Researcher: The surface this antibody Fv covers is a patch of strands and loops on a bacterial RNA-binding protein, mixing charged and hydrophobic side chains.

The target sequence is: MEHELKILPQYFEEVKNRNKTFELREDHRNYKVGDTLRLLEFDNDQYTGRACNRTILYILKDVEQYGLKKGFVILAMK

The starting binder is: VH: EVQLLESGGGLVQPGGSLRLSCAASGFTFSDYYMAWVRQAPGKGLEWVSLLSPNGDLAYYADSVKGRFTISRDNSKNTLFLQMNRLRVEDTAVYFCVRDRPWDDSGLDLWGRGTLVTVSS VL: DIQMTQSPSTLSASVGDRVTMTCRASQTVLSFLAWYQQKPGKAPKLLIYQTSYLHSGIPSRFSGSGSGTEFTLTISSLQPDDVATYYCQQALKGTTFGLGTKVEIK

The predicted pose of the binder on its target:
């Protein structure tokens, strides 16, 4: 499944250059390993036309004891 | 319980002013964008304004720009809409709405609305 | 500005019918489209976000589909509780609502 998500320019650049290999999101999309994240760069509430596709490799969740807020997930991606 | 409650509506003459308030409870208000959406009697929904979590970025529909001001007080969990130079066309129920445009989970929490009537 | 056109403006159907209503955007909104149900005298209620994701607590008879400029809300088996007006909303560039589809039982 492909999930389109808005991302700020500063984070988009880090994803594009492969320094940022994860996304921290509230899970309203029922993310699954193997799903595609289509990250859309938004600046001032407007899509800039730039996008990156990444595949979810691993999902970290239910670790409130380590400070991850309930309902949030960390999506490792390539 | 998670809720939004609007107040400050009423009857006002054209050219007058009103200030709407929206009290939020049951969630961390300062984490969210907040919006005003209005509905004229018997008509559809019209987005009016959006405000960032810290209050520093405000957006307005063209029909209200220059006349309406959105603001918030995060210490009091309250959203405001100052409406100046009101017109008959501004007559509507005004809804306070919670938004997460970056998460794109839709407008998932709405208040019950407050009626503004602009009439001579 | 992105214009949202809903059709039909009014839809009459019998209990148990499959009903479908459409929302068309004047330019692509990608998948950033939501659907709301509003009953008279009440605030709107979120049904579906991001084209096809069912909001928590919404019955599974509601489904959304489409992409780009053409979107569809479907009620698989119309119930009396579904009598309402339904609004689509784009969220790609600001927020714009359609004019609504009123659903009635005949």
């Amino acid at each position: 499944m492909e999930h389109e998500l808005k991302i700020l320019p500063q984070y988009f650049e880090e994803v594009k250059n492969r320094n940022k290999t994860f996304e921290l999101r509230e899970d309203h999309r029922n993310y699954k390993v193997g799903d595609t994240l289509r990250l859309l760069e938004f600046d001032n509430d407007q899509y800039t036309g730039r996008a990156c596709n990444r595949t979810i490799l691993y999902i970290l969740k239910d670790v409130e004891q380590y400070g991850l807020k309930k309902g949030f997930v960390i999506l490792a991606m390539k | 319980e998670v809720q939004l409650l609007e107040s400050g509506g009423g009857l006002v003459q054209p050219g007058g002013s009103l200030r709407l308030s929206c009290a939020a409870s049951g969630f961390t208000f300062s984490d969210y964008y907040m919006a005003w959406v209005r509905q004229a009697p018997g008509k559809g929904l019209e987005w009016v304004s959006l405000l960032s979590p810290n209050g520093d970025l405000a957006y307005y529909a063209d029909s209200v720009k220059g006349r309406f001001t959105i603001s918030r007080d995060n210490s009091k969990n309250t959203l405001f809409l100052q409406m100046n130079r009101l017109r008959v066309e501004d007559t509507a129920v005004y809804f306070c709405v919670r938004d997460r445009p970056w998460d794109d989970s839709g407008l998932d929490l709405w208040g019950r609305g407050t009626l503004v009537t602009v009439s001579s | 500005d992105i214009q949202m056109t809903q059709s039909p403006s009014t839809l009459s159907a019998s209990v148990g019918d499959r009903v479908t209503m459409t929302c068309r955007a004047s330019q692509t909104v990608l998948s950033f489209l939501a659907w709301y149900q509003q009953k008279p005298g009440k605030a709107p209620k979120l049904l579906i976000y991001q084209t096809s994701y069912l909001h928590s607590g919404i019955p599974s008879r509601f489904s959304g589909s489409g992409s780009g400029t053409e979107f569809t809300l479907t009620i698989s088996s119309l119930q009396p509780d579904d009598v309402a007006t339904y609004y689509c909303q784009q969220a790609l560039k600001g927020t714009t609502f359609g004019l609504g589809t009123k659903v009635e039982i005949k």

How do they meet?

Modeller: Every structure and effect here comes from computation, with no experimental test. HC and LC mark the binder's heavy and light chains, residues without a chain belong to the target, and numbering is sequential along each chain. HC W102 lies against K6, I7, L8 and F42, and LC F32 against E4, K6 and L40. Other binder residues reach E26, H28 and R29. This design is our first reference.

Researcher: Are HC Y59I and LC Y53V together expected to increase affinity?

Modeller: No real change is expected, so the reference stays. LC valine gives up the tyrosine's hydrogen bond to H3 and its packing against M1, H3 and R29. HC 59 moves from grazing D45 to resting against N44, and LC L92 gains a backbone hydrogen bond with Y47, so gains may offset losses.

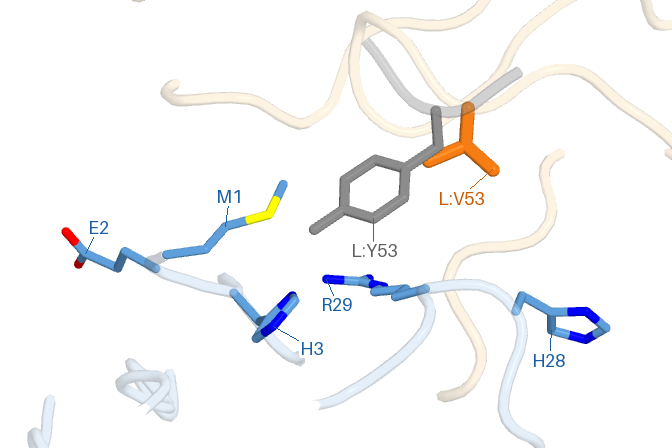
LC Y53V near target M1, H3, H28 and R29, with the old side chain gray, the new one orange and target residues blue. Throughout, dashed lines are the polar contacts of just the one model drawn; the text counts only contacts that most of the models share.

Researcher: Rate HC R100I with LC A91Y: helps, hurts, or neutral?

Modeller: It is predicted to hurt badly. HC R100 forms a salt bridge with E26, which isoleucine cannot do, and the backbone of LC A91 bonds to K6, where tyrosine might be too bulky. The variant cannot be placed reliably, so both explanations are conjecture.

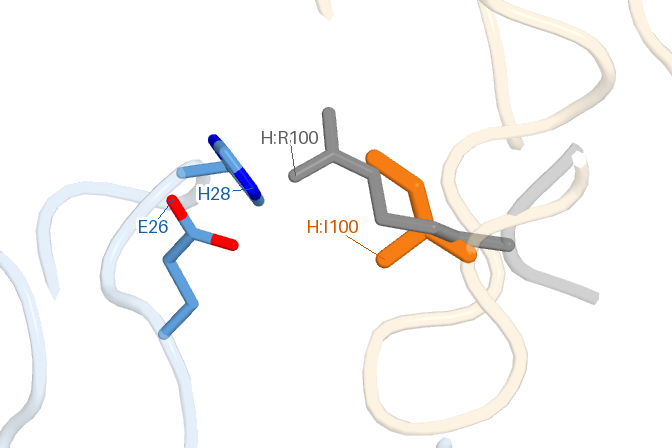
HC R100I with target E26 and H28.

Researcher: Suppose HC Y59E and LC F32M were present. Would this be a poorer binder?

Modeller: Yes, a poorer one is predicted. HC glutamate brings negative charge close to D45, while LC methionine keeps K6 but trades E4 and L40 for F42. Repulsion and the missing flat ring could each contribute.

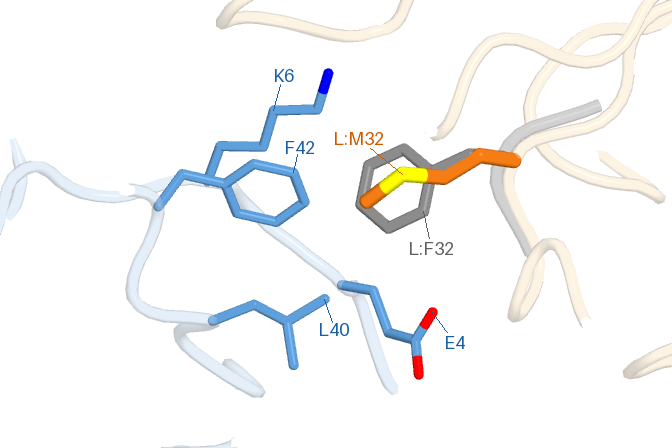
LC F32M with target E4, K6, L40 and F42.

Researcher: Would HC P101Y with LC T95R be worth keeping?

Modeller: Yes, predicted binding improves, and this becomes the reference. HC proline offered a backbone hydrogen bond to K6; tyrosine lies against K6 and D45 and hydrogen-bonds to D45. LC 95, previously without a lasting contact, forms a salt bridge with D45, though it also nears the positive K6. Engaging D45 plausibly helps, but neither mutation can be credited alone.

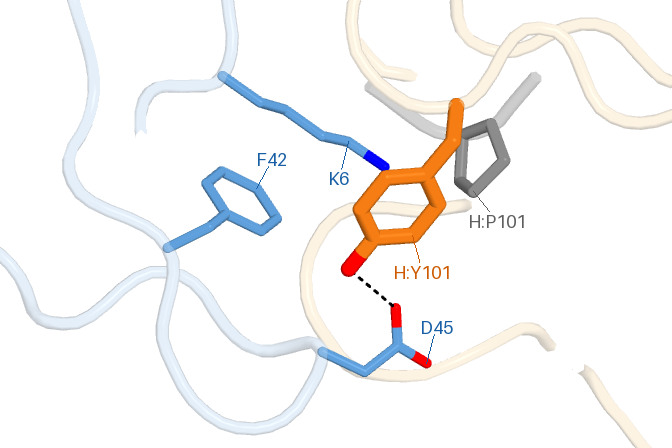
HC P101Y with target K6, F42 and D45.

Researcher: What is the expected outcome of HC S105D with LC G94R?

Modeller: Probably improved binding, so both join the reference. HC serine had no stable partner, whereas aspartate pairs with the positive K6. LC arginine keeps the glycine's backbone hydrogen bond with D45, and adds packing there and a hydrogen bond to N44. LC A91 also recovers its backbone bond to K6.

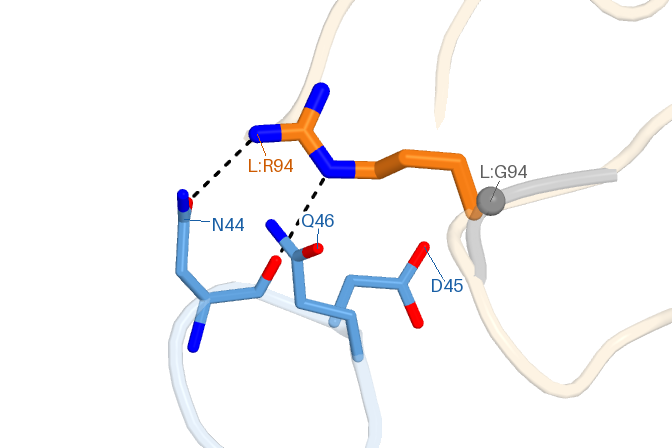
LC G94R with target N44, D45 and Q46.

Researcher: Should HC Y59D with LC F32Y raise affinity?

Modeller: No; a large decrease is expected. HC 59 exchanges a ring resting on N44 and D45 for a negative charge beside D45. LC 32 gains a hydroxyl and loses F42. Light-chain contacts with N44, Q46 and Y47 also go, suggesting a loosened hold on that loop.

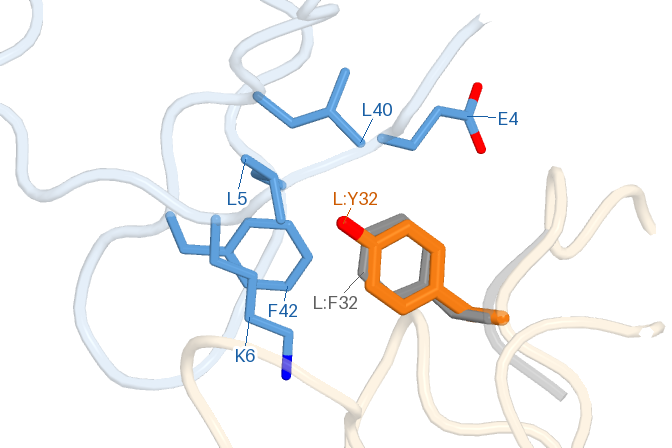
LC F32Y with target E4, K6, L40 and F42.

Researcher: Does LC S31P with LC Y49I help, hurt, or do neither?

Modeller: It hurts predicted binding severely. LC S31 hydrogen-bonds to E4 through both backbone and side chain; proline, lacking an amide hydrogen and a hydroxyl, merely leans on it. Isoleucine at LC 49 loses the tyrosine's packing on H28 and its bond to that residue's backbone.

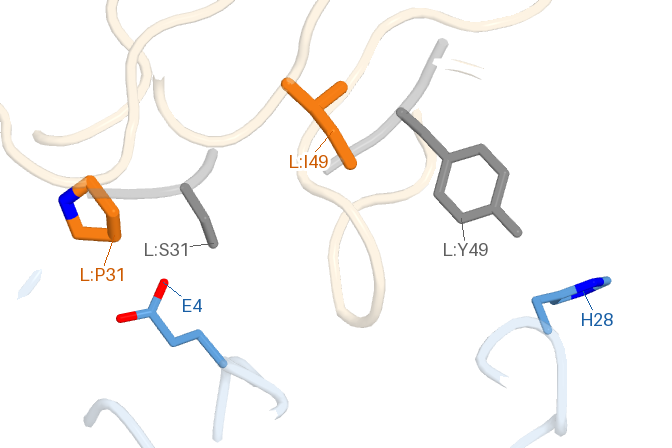
LC S31P and LC Y49I with target E4 and H28.

Researcher: With LC Y53R and LC R95D, would the binder be poorer?

Modeller: Yes, it is modelled as poorer. Arginine at LC 53 preserves the hydrogen bond to H3, but loses M1 and puts positive charge beside R29. Aspartate at LC 95 forfeits the salt bridge with D45. Both new charges appear mismatched to their surroundings.

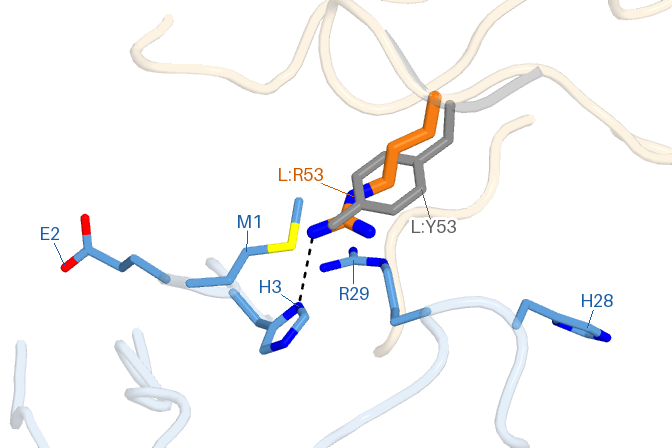
LC Y53R with target M1, H3 and R29.

Researcher: Would LC L30Y with LC Y49H be worth adopting?

Modeller: Not especially; predicted binding barely changes, and the reference stands. Tyrosine at LC 30 adds E4 to the leucine's contacts with L40 and Y47. Histidine at LC 49 loses the hydrogen bond and only brushes H28. Either the effects cancel or neither matters much.

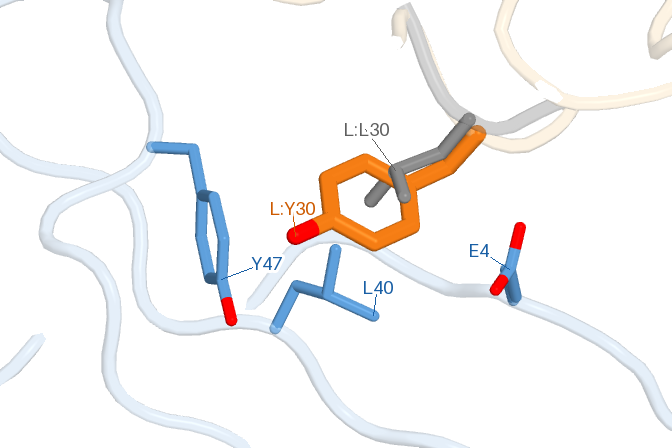
LC L30Y with target E4, L40 and Y47.

Researcher: What should we expect from HC Y101P with HC D105P?

Modeller: Probably greatly diminished binding. HC 101 leaves K6 and D45 for H28, and HC 105 loses its salt bridge with K6. Prolines cannot replace those polar side chains, and they may also constrain the loop unfavorably.

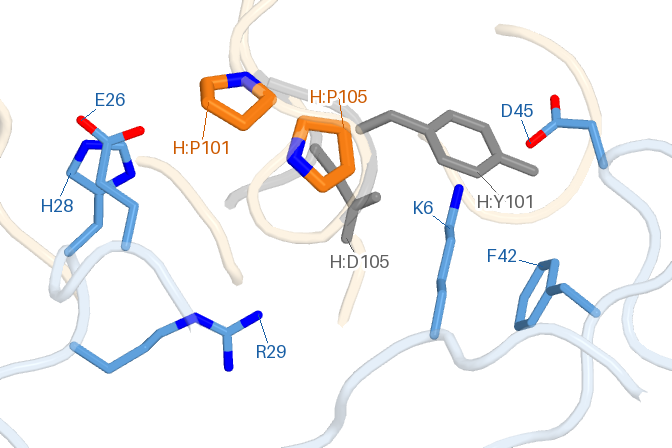
HC Y101P and HC D105P with target K6, H28 and D45.

Researcher: Is HC D103R with HC D104L expected to increase affinity?

Modeller: No; a decrease is expected. Arginine turns an awkward pairing of negative charges into a salt bridge with E26, but drops the aspartate's hydrogen bonds with E26 and R29. Leucine rests on R29 instead of bonding to H28, and HC R100 and LC Y49 also lose H28 contacts. Those losses seem to outweigh the better charge match.

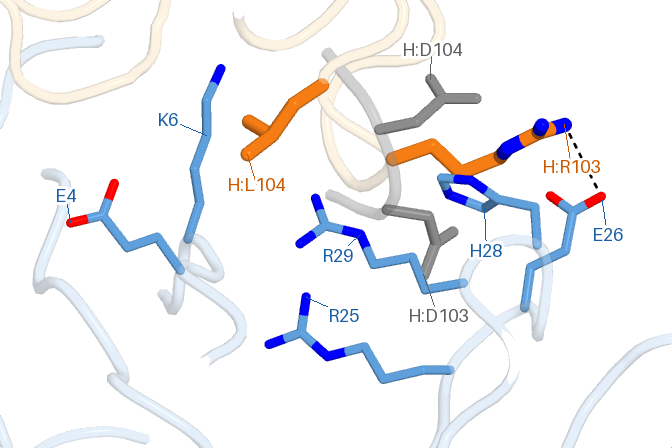
HC D103R and HC D104L with target E26, H28 and R29.

Researcher: How would you rate HC D103E with LC F32Y?

Modeller: It hurts considerably in the prediction. The longer HC glutamate keeps its hydrogen bonds with E26 and R29, and LC tyrosine adds bonds to the E4 and K6 backbone while losing F42. The bonds from LC A91 to K6 and LC R94 to N44 disappear. These mixed changes do not readily explain so large a drop.

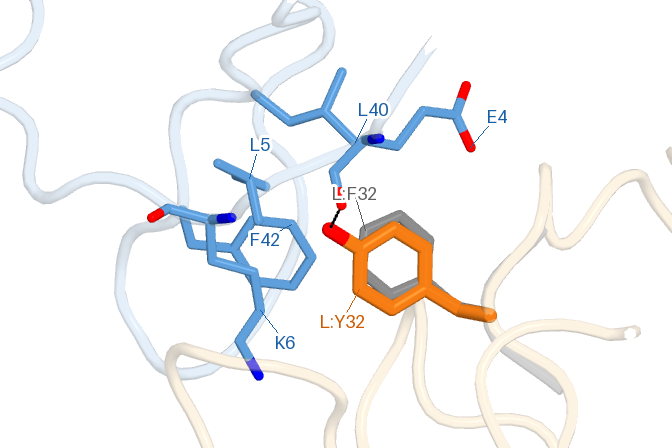
LC F32Y with target E4, L5, K6, L40 and F42.

Researcher: Suppose the variant carried HC D103S and LC Q50K. Would it bind less well?

Modeller: Yes, weaker binding is predicted. HC serine hydrogen-bonds to E26 but loses the backbone bond to R29. LC lysine gains a salt bridge with E4, yet sets a positive charge against R29, where glutamine was neutral. Hydrogen bonds from HC D104 to H28 and LC Y53 to H3 also vanish.

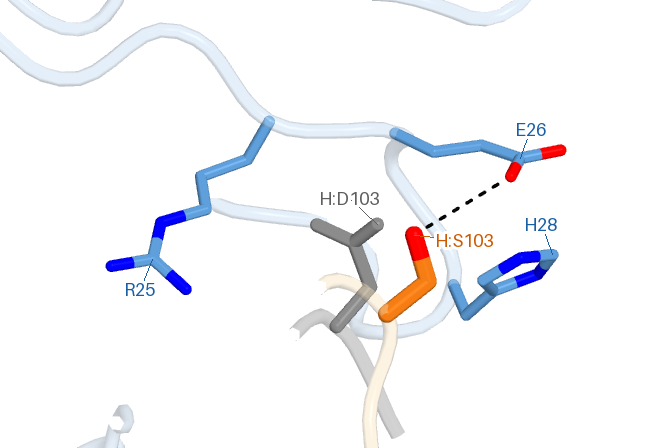
HC D103S with target R25, E26 and H28.

Researcher: Is HC D31E with LC L30I worth keeping for binding?

Modeller: Not particularly; computed binding is about the same, so neither is carried forward. Either acid at HC 31 reaches K69 for a salt bridge. LC isoleucine retains Y47 and lets go of L40, apparently at little cost.

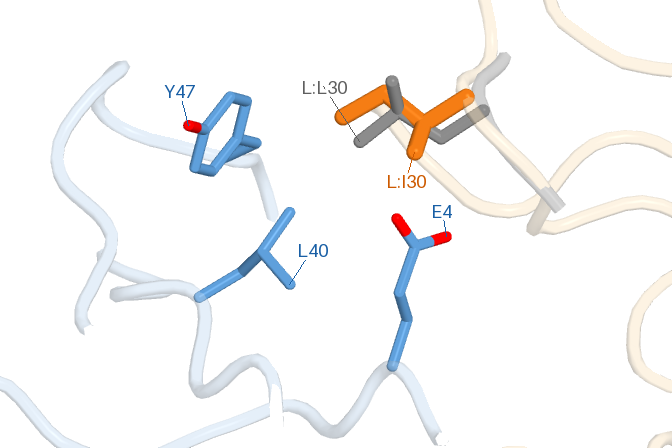
LC L30I with target E4, L40 and Y47.

Researcher: What is the expected result of HC D103Y with HC D104H?

Modeller: Probably diminished binding. Tyrosine lies against E26 and H28, and histidine against H28, but the aspartates' hydrogen bonds with E26, R29 and H28 are gone. HC R100 also loses H28. Ring packing seems a poor substitute for this polar network.

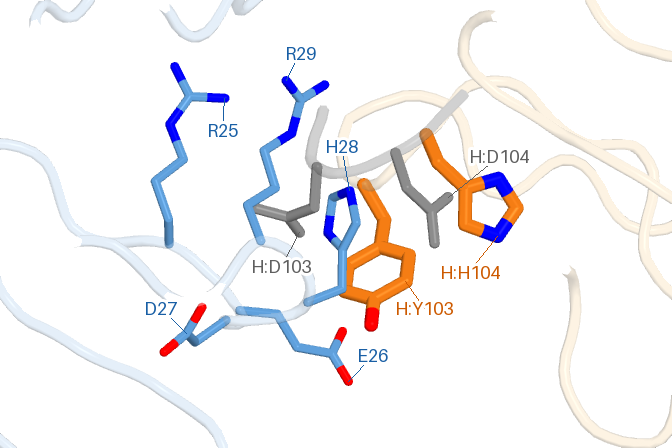
HC D103Y and HC D104H with target E26, H28 and R29.

Researcher: Is LC L30G with LC H55Y likely to raise affinity?

Modeller: Yes, an increase is expected, and this becomes the reference. Glycine gives up L40 and Y47 and only skims E4, neither residue at LC 55 holds a target contact, and LC F32 shifts from F42 to L5. These contacts do not explain the gain. In this model the HC aspartates also change partners, with HC D104 at K6 and HC D105 at H28 and R29.

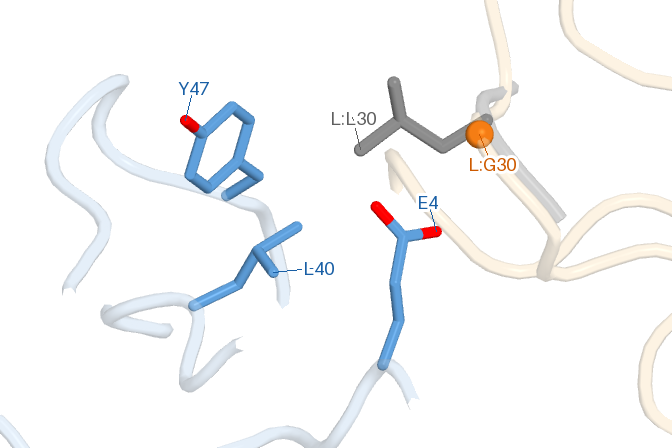
LC L30G with target E4, L40 and Y47.

Researcher: Rate HC Y101D with HC D104Y: helpful, harmful, or neutral?

Modeller: Very harmful, by prediction. Aspartate at HC 101 loses the tyrosine's contacts with K6 and D45, while tyrosine at HC 104 abandons the K6 salt bridge to rest on H28. HC R100 gains a salt bridge with E26, which apparently cannot compensate.

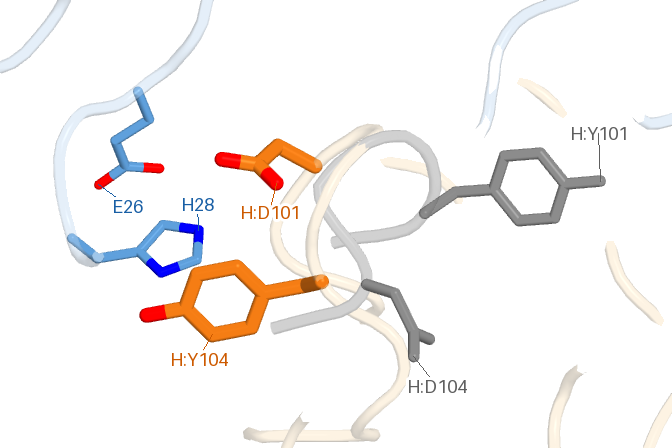
HC Y101D and HC D104Y with target E26 and H28, the old binder overlaid on the new pose.

Researcher: And if HC Y101D came with LC A91D, would the binder be poorer?

Modeller: Yes, it is predicted to be poorer. LC aspartate forms a salt bridge with K6 in place of the alanine's backbone bond. However, HC 101 again loses K6 and D45, and now sits near the negative E26. HC W102 gains other contacts but loses its bond to R25, suggesting the loop has shifted.

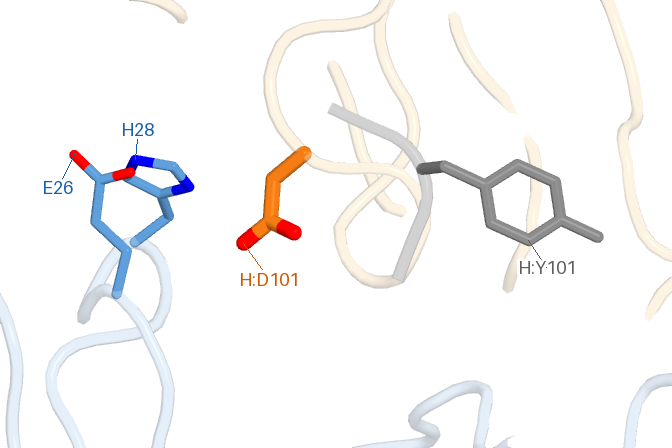
HC Y101D with target E26 and H28, the old binder overlaid on the new pose.

Researcher: Which design comes out best overall?

Modeller: The one carrying HC P101Y, HC S105D, LC L30G, LC H55Y, LC G94R and LC T95R. It is predicted to bind far better than the starting design, and its interface is modelled with confidence.

Its sequence is: VH: EVQLLESGGGLVQPGGSLRLSCAASGFTFSDYYMAWVRQAPGKGLEWVSLLSPNGDLAYYADSVKGRFTISRDNSKNTLFLQMNRLRVEDTAVYFCVRDRYWDDDGLDLWGRGTLVTVSS VL: DIQMTQSPSTLSASVGDRVTMTCRASQTVGSFLAWYQQKPGKAPKLLIYQTSYLYSGIPSRFSGSGSGTEFTLTISSLQPDDVATYYCQQALKRRTFGLGTKVEIK

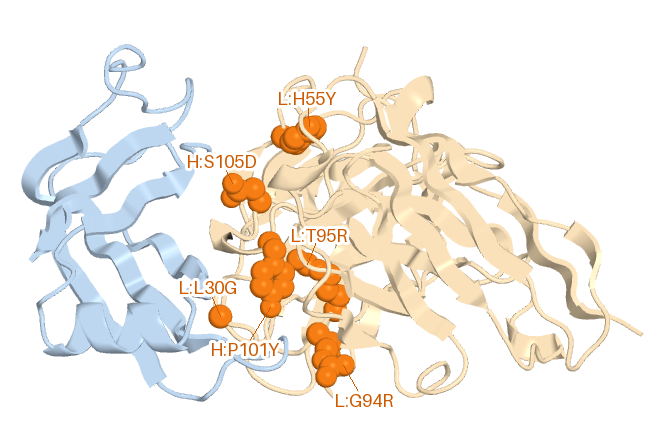
The whole final complex, with the target pale blue, the binder pale orange and side chains that differ from the start as orange spheres.

Researcher: What does this target want from a binder?

Modeller: The predictions favor aromatic rings around K6, supplied by HC Y101, HC W102 and LC F32, with an aspartate nearby to pair with its charge. HC W102 is never varied, so its role rests on contacts alone. They also favor aspartates at HC 103 to 105, which together engage R25, K6, H28 and R29, and a serine at LC 31 to hydrogen-bond with E4. Near N44 and D45, the favored designs offer hydrogen-bond donors and positive charge through HC Y101, LC R94 and LC R95, although the final model lacks the LC R95 salt bridge. LC 30 tolerates very different sizes, and HC 31 accepts either acid opposite K69.

The predictions disfavor variants with acids at HC 59, HC 101 or LC 95, positive charge beside R29 at LC 50 or LC 53, or proline in place of a hydrogen-bonding side chain. Every variant replacing LC F32, LC A91, HC R100, HC D103 or HC D104 also fares worse, even some that gain a salt bridge. Because the mutations come in pairs, each single-position preference remains an inference.